Designing an antibody Fv against a TIGR02452 family protein

The target, a TIGR02452 family protein from Actinomycetes: MRAAGDFYRYHRAHDDLTYSDRVIYSPRVPVFRDDKGNLLPEPYEVSFLTAAAPNRSAIVRNQPERAAGIPAALLRRAVRVLHVAAAHGHRRLVLGAWGCGVFGNDPAVVAETFRLALLDNRYFDHVVFAVLDRQKGTSTLAAFVEALT

The starting Fv, with VH and VL each numbered sequentially: VH: EVQLQESGPSLVKPSQTLSLTCSVTGDSITSRFWSWIRKFPGNKLEYMGYIDSNGLTLYHPSLKSRISITRDTSKNQYYLQLNSVTTEDTATYYCARFDGYYWGQGTSVTVSS VL: DIVLTQSPATLSVTPGDSVSLSCRASQSVDYFLHWYQQKSHESPRLLIKYATTLMSGIPSRFSGSGSGTDFTLSINSVETEDFGMYFCQQLLYEPHTFGGGTKLEIK

Here is the predicted structure of the unmutated complex.
Amino acid sequence: MRAAGDFYRYHRAHDDLTYSDRVIYSPRVPVFRDDKGNLLPEPYEVSFLTAAAPNRSAIVRNQPERAAGIPAALLRRAVRVLHVAAAHGHRRLVLGAWGCGVFGNDPAVVAETFRLALLDNRYFDHVVFAVLDRQKGTSTLAAFVEALT
Amino acid sequence: EVQLQESGPSLVKPSQTLSLTCSVTGDSITSRFWSWIRKFPGNKLEYMGYIDSNGLTLYHPSLKSRISITRDTSKNQYYLQLNSVTTEDTATYYCARFDGYYWGQGTSVTVSS
Amino acid sequence: DIVLTQSPATLSVTPGDSVSLSCRASQSVDYFLHWYQQKSHESPRLLIKYATTLMSGIPSRFSGSGSGTDFTLSINSVETEDFGMYFCQQLLYEPHTFGGGTKLEIK
Repeated sequence: MRAAGDFYRYHRAHDDLTYSDRVIYSPRVPVFRDDKGNLLPEPYEVSFLTAAAPNRSAIVRNQPERAAGIPAALLRRAVRVLHVAAAHGHRRLVLGAWGCGVFGNDPAVVAETFRLALLDNRYFDHVVFAVLDRQKGTSTLAAFVEALT
Repeated sequence: EVQLQESGPSLVKPSQTLSLTCSVTGDSITSRFWSWIRKFPGNKLEYMGYIDSNGLTLYHPSLKSRISITRDTSKNQYYLQLNSVTTEDTATYYCARFDGYYWGQGTSVTVSS
Repeated sequence: DIVLTQSPATLSVTPGDSVSLSCRASQSVDYFLHWYQQKSHESPRLLIKYATTLMSGIPSRFSGSGSGTDFTLSINSVETEDFGMYFCQQLLYEPHTFGGGTKLEIK
């Protein structure tokens, strides 16, 4: 997990609230605990890709001139994530609701961005969207379902 | 099912403020981005601006000095205010979800003495 | 601002004809382009999202193609309910902008 700490330190040092196109690949990370912190009966290994979504809420508030670059940055980074995963031989992916919480990205835009990237980069046998939605009415999940179906 | 409906005056005098309401059902206004769009005589569409899920707004630069988009989350409504209107603001006004999936029926507003 | 130029301005056809409507952007908008239909006294209806993806419930005679600066909406075998206005919209750069529209009318 040292690479994840360096990733956040790098982005905090930058004034550009769209952050960067960097992707960190963390192969075969052991997972010992579930989402509630309980130990699993058997640990398992998962490879991770770490990429920044733009901080859209902060951009709109403090750097509105950069808002025009957000959809392009999302698409470019989604494509890069898929390329890195494919280059490391992965054919099954779990993708999340990237930057839809505090960073304020539109879940419909995030979902469409991954859909477009996957259509152009057909390397994978199976793709699952794991959407954690604690908002009223599960609105983030609904936006992903609308976009992808 | 998501539905949007505009309401407000159909006639506004020059120099006054145009105020419109969009009532949203079937979706939470805090979970999506919501837009105001207008269609001028001659079928020209203009994207006026939006309010995001956090309540932040982004406006068309030409309107920035006179436009305000706000919301009332308890009523599931969002609003347009356009100050200092002229006859050039005569248009059909639409509320719409940011993604373009759902639009209100539109409300015709005439700016005239 | 991104200018979207739609052509032709008016297209007069007989039901059963196949047609293509053009939308050209002043700079690349990648796939971030929507197509809308608007009939008299109705609100716009989204037909094609992100250049090529047909919306649920839209007849398969509609299709979209293109990316970057040149986009086409195609209607294979026009039906009488298809007459009306068609608009493109780009969504890559804010403010989002619309094309000037193409009127599809009966000959």

All structures and binding effects here were predicted by computation, not measured in a laboratory.

Step 1. The first swap was VH p.Tyr50Ile in CDR-H2, where the tyrosine lay against target Arg56 and hydrogen-bonded to it. Our calculations indicated that this disfavored complex formation, so the starting design remained the incumbent. The variant had no reliable pose. Isoleucine lacks both the hydroxyl and the flat ring, which probably made it a poor partner for arginine.

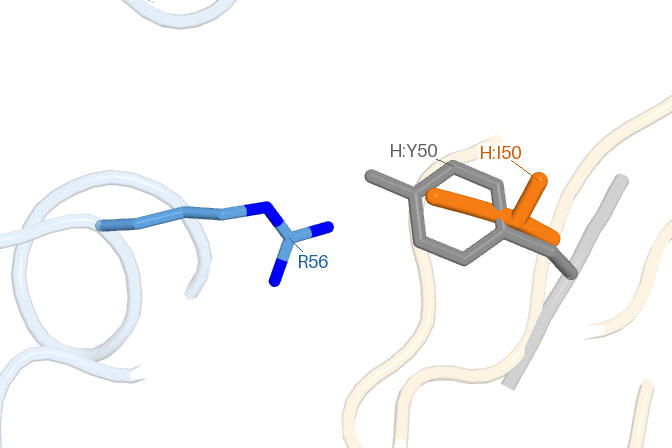
VH p.Tyr50Ile beside target Arg56, with the old side chain gray, the new one orange and target residues blue. Only one of the repeated predictions is pictured each time, with dashes for its possible hydrogen bonds; the discussion ignores those that don't recur across predictions.

Step 2. VH p.Asp52Asn, VH p.Tyr101His and VL p.Tyr50Glu came together. Asp52 had formed a salt bridge with target Arg56, Tyr101 had touched target Glu112 and Glu146, and Tyr50 had rested on target Glu112 and Leu116. Checked in silico, the trio looked like a downgrade and was dropped. Its placement was uncertain. Neutralizing Asp52 or putting an acid near Glu112 could each have hurt.

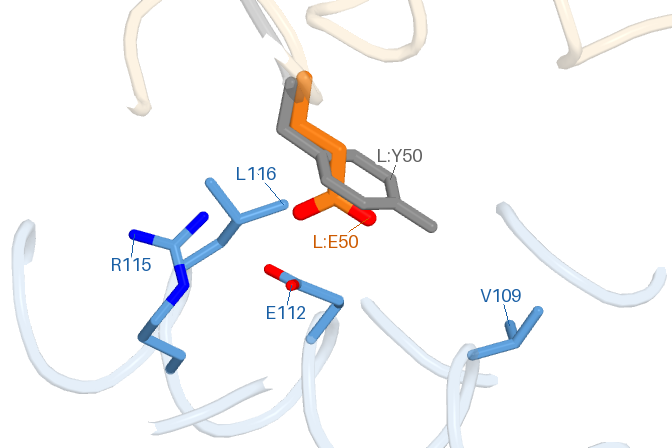
VL p.Tyr50Glu overlaid on the earlier pose, near target Glu112, Arg115 and Leu116.

Step 3. VH p.Arg32Leu replaced a CDR-H1 arginine that leaned on target Ala143 and paired with target Glu146. After this swap, the binder was predicted to hold on more loosely than the incumbent, which stayed. No dependable complex emerged, plausibly because leucine could not supply the salt bridge.

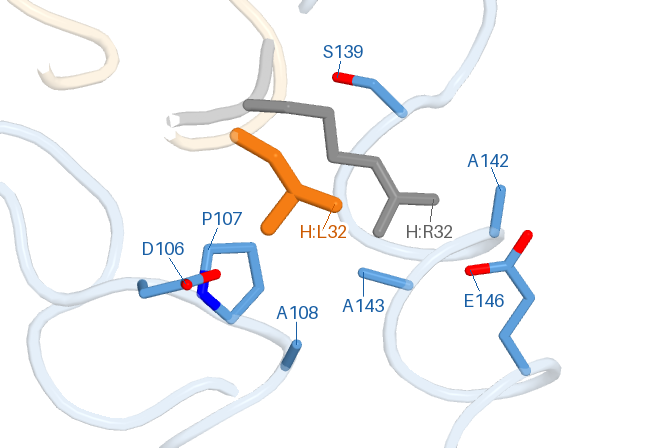
VH p.Arg32Leu overlaid on the earlier pose, near target Ala143 and Glu146.

Step 4. This step combined VH p.Ser53Asn, VH p.Asp99Asn and VL p.Tyr93Asp. Ser53 had no consistent contact, Asp99 in CDR-H3 sat close to the similarly charged target Glu146, and Tyr93 touched target Ala68. Our calculations indicated that the set strongly favored complex formation, and it became the incumbent. Asn53 still made no lasting contact, Asn99 brushed target Asp106 and Val109, and Asp93 kept Ala68, while VL Leu92 lost target Pro71. Relief of the repulsion between acids was a likely contributor, though no swap was tested alone.

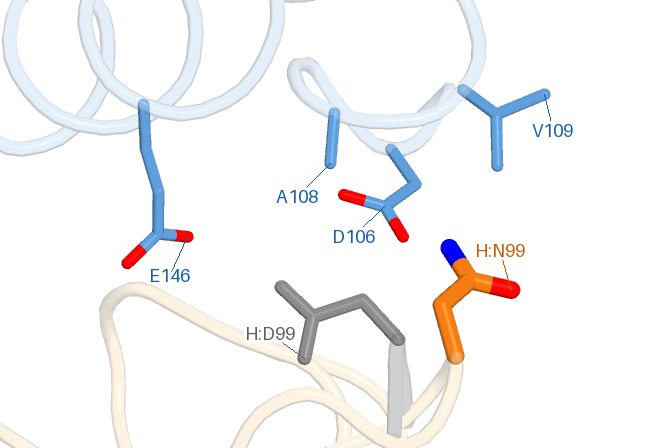
VH p.Asp99Asn with target Asp106, Ala108, Val109 and Glu146.

Step 5. VL p.Thr52Arg changed a CDR-L2 threonine that had no regular contact with the target. In silico it looked like an upgrade and was carried forward. The arginine formed a salt bridge with target Asp120, and VL Tyr31 gained a hydrogen bond to the same residue. The long, positive side chain apparently reached an acid that threonine could not.

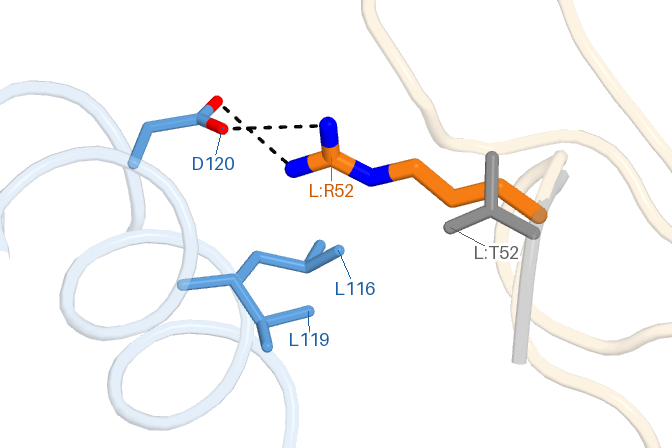
VL p.Thr52Arg with target Leu116, Leu119 and Asp120.

Step 6. Next came VH p.Arg97Leu, VL p.Phe32Asn and VL p.Tyr50Arg. Arg97 had paired with target Glu146, Phe32 had covered target Pro71, Leu75 and Thr113, and Tyr50 had lain on target Glu112 and Leu116. With these swaps, the binder was expected to hold on far more loosely, and they were discarded. The model could not settle on a pose. A salt bridge partner and two aromatic rings had gone at once, so the blame could not be divided.

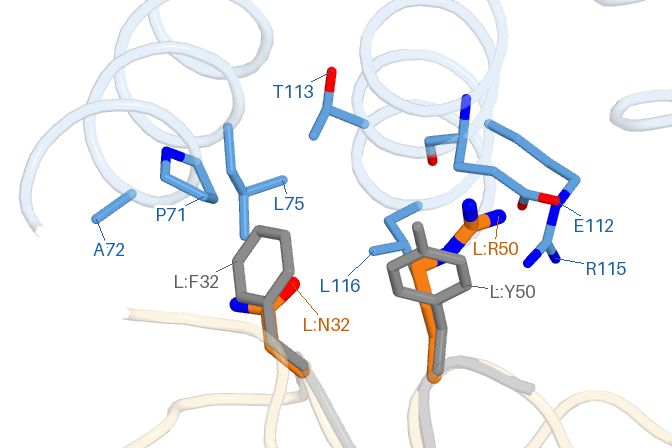
VL p.Tyr50Arg and VL p.Phe32Asn overlaid on the earlier pose, near target Pro71, Leu75, Glu112 and Leu116.

Step 7. VH p.Phe33Ile removed a CDR-H1 ring that touched both target Arg56 and Asp106. Our calculations indicated that the swap disfavored binding, so phenylalanine stayed. Isoleucine kept Asp106 but lost Arg56, and the hydrogen bond from VL Tyr31 to target Asp120 also disappeared. The smaller, branched side chain seemed unable to span both neighbors.

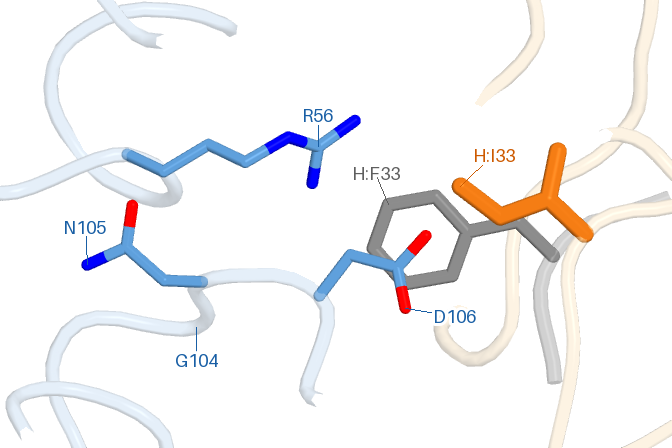
VH p.Phe33Ile with target Arg56 and Asp106.

Step 8. VH p.Asn99Leu revisited CDR-H3, where the incumbent's asparagine only grazed target Ala108. Checked computationally, it looked like a wash and was not kept. Leucine settled against target Ala108 and Val109 without a net benefit. This suggested that being uncharged mattered more here than added hydrophobic contact.

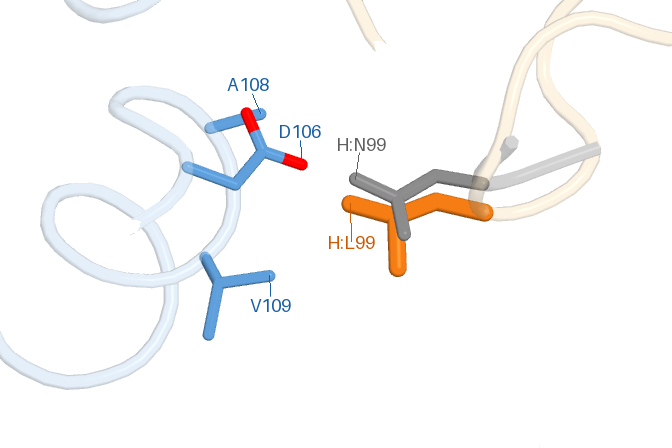
VH p.Asn99Leu with target Asp106, Ala108 and Val109.

Step 9. VL p.Leu91Ile altered a CDR-L3 leucine in marginal contact with target Pro71. Afterward, the modelled binder held on about as tightly as the incumbent, which was retained. Isoleucine touched Pro71 just as lightly, so moving the side chain's branch point probably changed little that the target encountered.

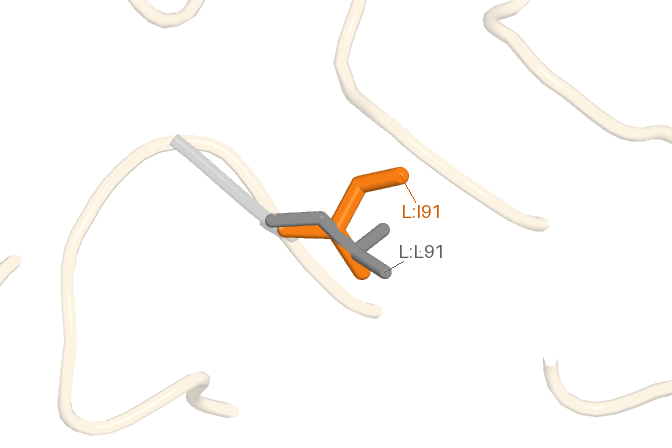
Close-up of VL p.Leu91Ile, with no target residue near enough to draw.

Step 10. VH p.Arg32Leu was tried again on the current incumbent, whose arginine still contacted target Ala143 and Glu146. Our calculations indicated that it strongly disfavored complex formation, and it was rejected. Again there was no trustworthy pose. The gains made elsewhere apparently could not replace this charge pair.

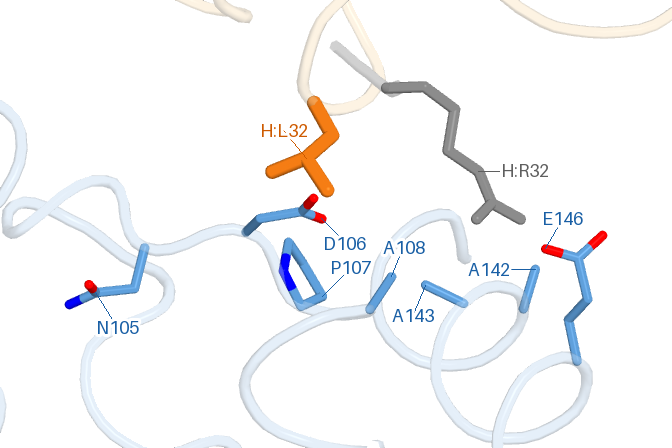
VH p.Arg32Leu overlaid on the earlier pose, near target Ala142, Ala143 and Glu146.

Step 11. VL p.Tyr50Ile changed only the CDR-L2 tyrosine lying across target Glu112 and Leu116. In silico it looked like a major downgrade, and tyrosine was kept. The variant could not be placed with confidence. Hydrophobicity alone seemed insufficient: a broad ring with a polar tip may better suit a helix surface that mixes leucine with glutamate.

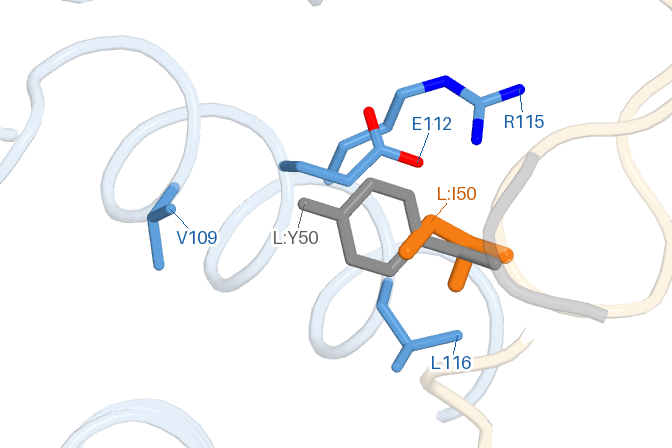
VL p.Tyr50Ile with target Val109, Glu112, Arg115 and Leu116.

Step 12. VH p.Tyr102Asn, VL p.Tyr31Val and VL p.Tyr50Leu replaced three tyrosines. Tyr102 had skimmed target Glu146, Tyr31 had touched target Leu116 and hydrogen-bonded to target Asp120, and Tyr50 had covered Glu112 and Leu116. After these swaps, the predicted hold was much looser than the incumbent's, so none survived. The binding arrangement was unresolved. Given step 11, losing VL Tyr50 might have been enough, but the other swaps could have contributed.

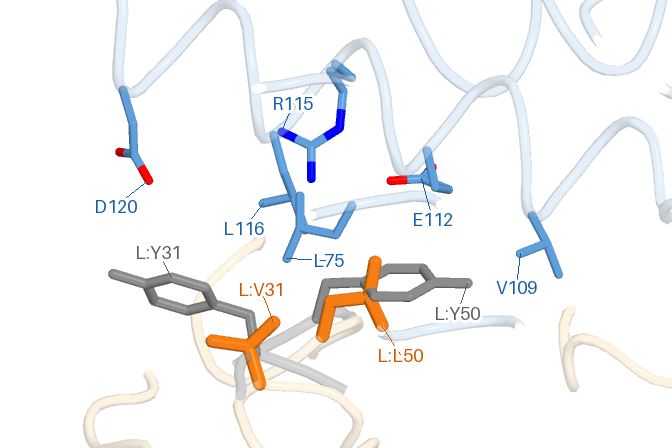
VL p.Tyr50Leu and VL p.Tyr31Val with target Glu112, Leu116 and Asp120.

Step 13. This step grouped VH p.Tyr50Ser, VH p.Asp52Gln and VH p.Asn99Tyr. Tyr50 and Asp52 had held target Arg56 through a hydrogen bond and a salt bridge, respectively, while Asn99 had scarcely met target Ala108. Our calculations indicated that the combination strongly disfavored binding, and the incumbent stood. No convincing pose was found. Changing two partners of Arg56 was a plausible cause, though crowding by Tyr99 could not be excluded.

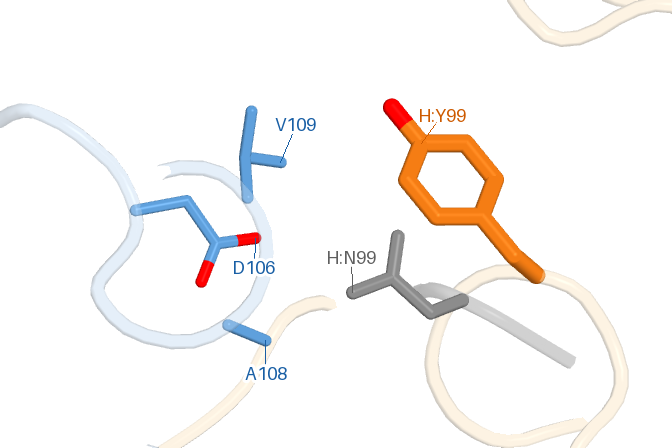
VH p.Asn99Tyr with target Asp106, Ala108 and Val109.

Step 14. VH p.Phe33Lys put a positive charge where the ring had touched target Arg56 and Asp106. Checked by computation, it looked like a downgrade and was set aside. Lysine formed a salt bridge with Asp106 but sat near the positive Arg56. VH Asp52 lost its packing against Arg56, and VH Leu56 lost target Ser57 and Arg61. Together with step 7, this suggested that a neutral ring best fitted between the opposite charges.

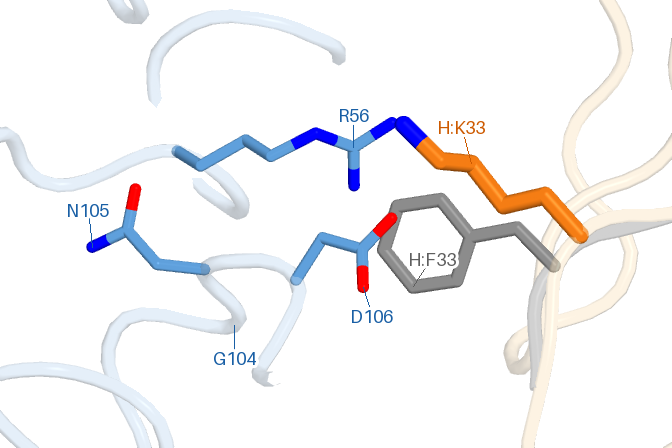
VH p.Phe33Lys with target Arg56 and Asp106.

Step 15. VL p.Pro95Ile replaced a CDR-L3 proline with no persistent target contact. After the swap, the binder was predicted to hold on more tightly, and it became the incumbent. Isoleucine made no steady contact either, but neighboring VL Glu94 gained a salt bridge with target Arg56, and VH Leu58 met target Val60. VH Tyr101 lost its hydrogen bond to target Glu112. Removing proline's backbone constraint may have let the loop bring Glu94 into reach.

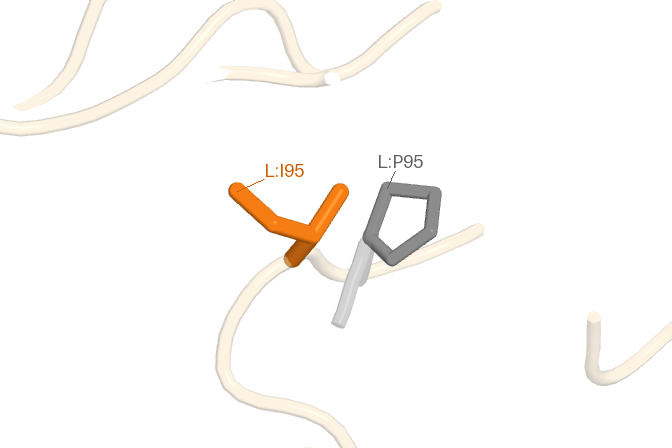
Close-up of VL p.Pro95Ile, with no target residue near enough to draw.

Step 16. VL p.Tyr31His exchanged a CDR-L1 tyrosine that now contacted only target Leu116. Our calculations indicated that the swap was roughly neutral toward complex formation, so tyrosine stayed. Histidine preserved the Leu116 contact, suggesting that a smaller ring could do the same job.

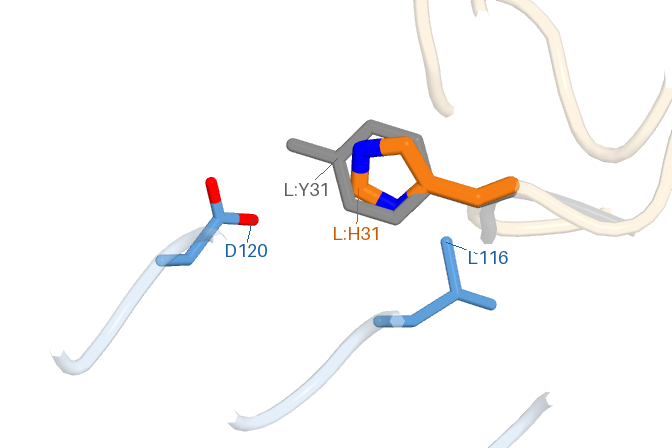
VL p.Tyr31His with target Leu116 and Asp120.

The best design overall came from step 15 and carried VH p.Ser53Asn, VH p.Asp99Asn, VL p.Thr52Arg, VL p.Tyr93Asp and VL p.Pro95Ile. It was predicted to bind far better than the start, with a confidently modelled interface.

Its sequence: VH: EVQLQESGPSLVKPSQTLSLTCSVTGDSITSRFWSWIRKFPGNKLEYMGYIDNNGLTLYHPSLKSRISITRDTSKNQYYLQLNSVTTEDTATYYCARFNGYYWGQGTSVTVSS VL: DIVLTQSPATLSVTPGDSVSLSCRASQSVDYFLHWYQQKSHESPRLLIKYARTLMSGIPSRFSGSGSGTDFTLSINSVETEDFGMYFCQQLLDEIHTFGGGTKLEIK

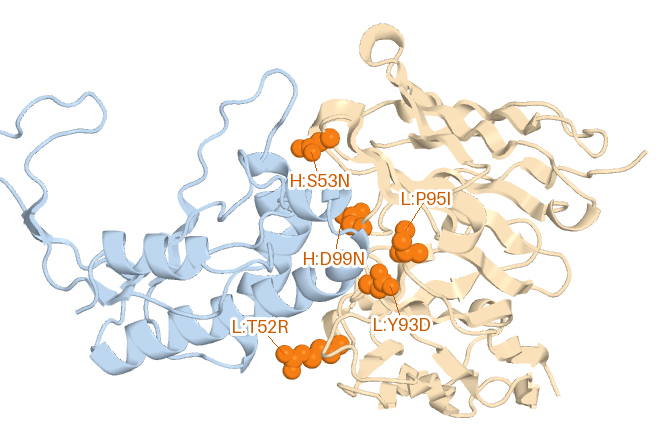
The whole final complex, with the target pale blue, the binder pale orange and side chains that differ from the start as orange spheres.

The predictions favored a binder that met this target's charged residues with opposite charges and flanking rings. Around target Arg56, that meant aromatics at VH Phe33 and Tyr50 and acids at VH Asp52 and VL Glu94. Target Glu146 was served by the positive VH Arg32 and Arg97, with an uncharged residue at VH 99, where the final asparagine hydrogen-bonded to it.

Along the target helix bearing Glu112, Leu116 and Asp120, the models favored the ring of VL Tyr50 and the long, basic VL Arg52, while framework VL Lys49 paired with Glu112. VL Phe32 covered target Pro71 and Leu75, and VH Leu56 and Leu58 covered target Val60, though these positions were never varied alone. Isoleucine was preferred over proline at VL 95, probably for loop shape, and conservative swaps were tolerated at VL 31 and 91.

The changes the predictions argued against were trading the rings at VH 33, VH 50 or VL 50 for aliphatic side chains, removing the charge at VH 32, and placing like charges beside target Arg56 or, probably, Glu146.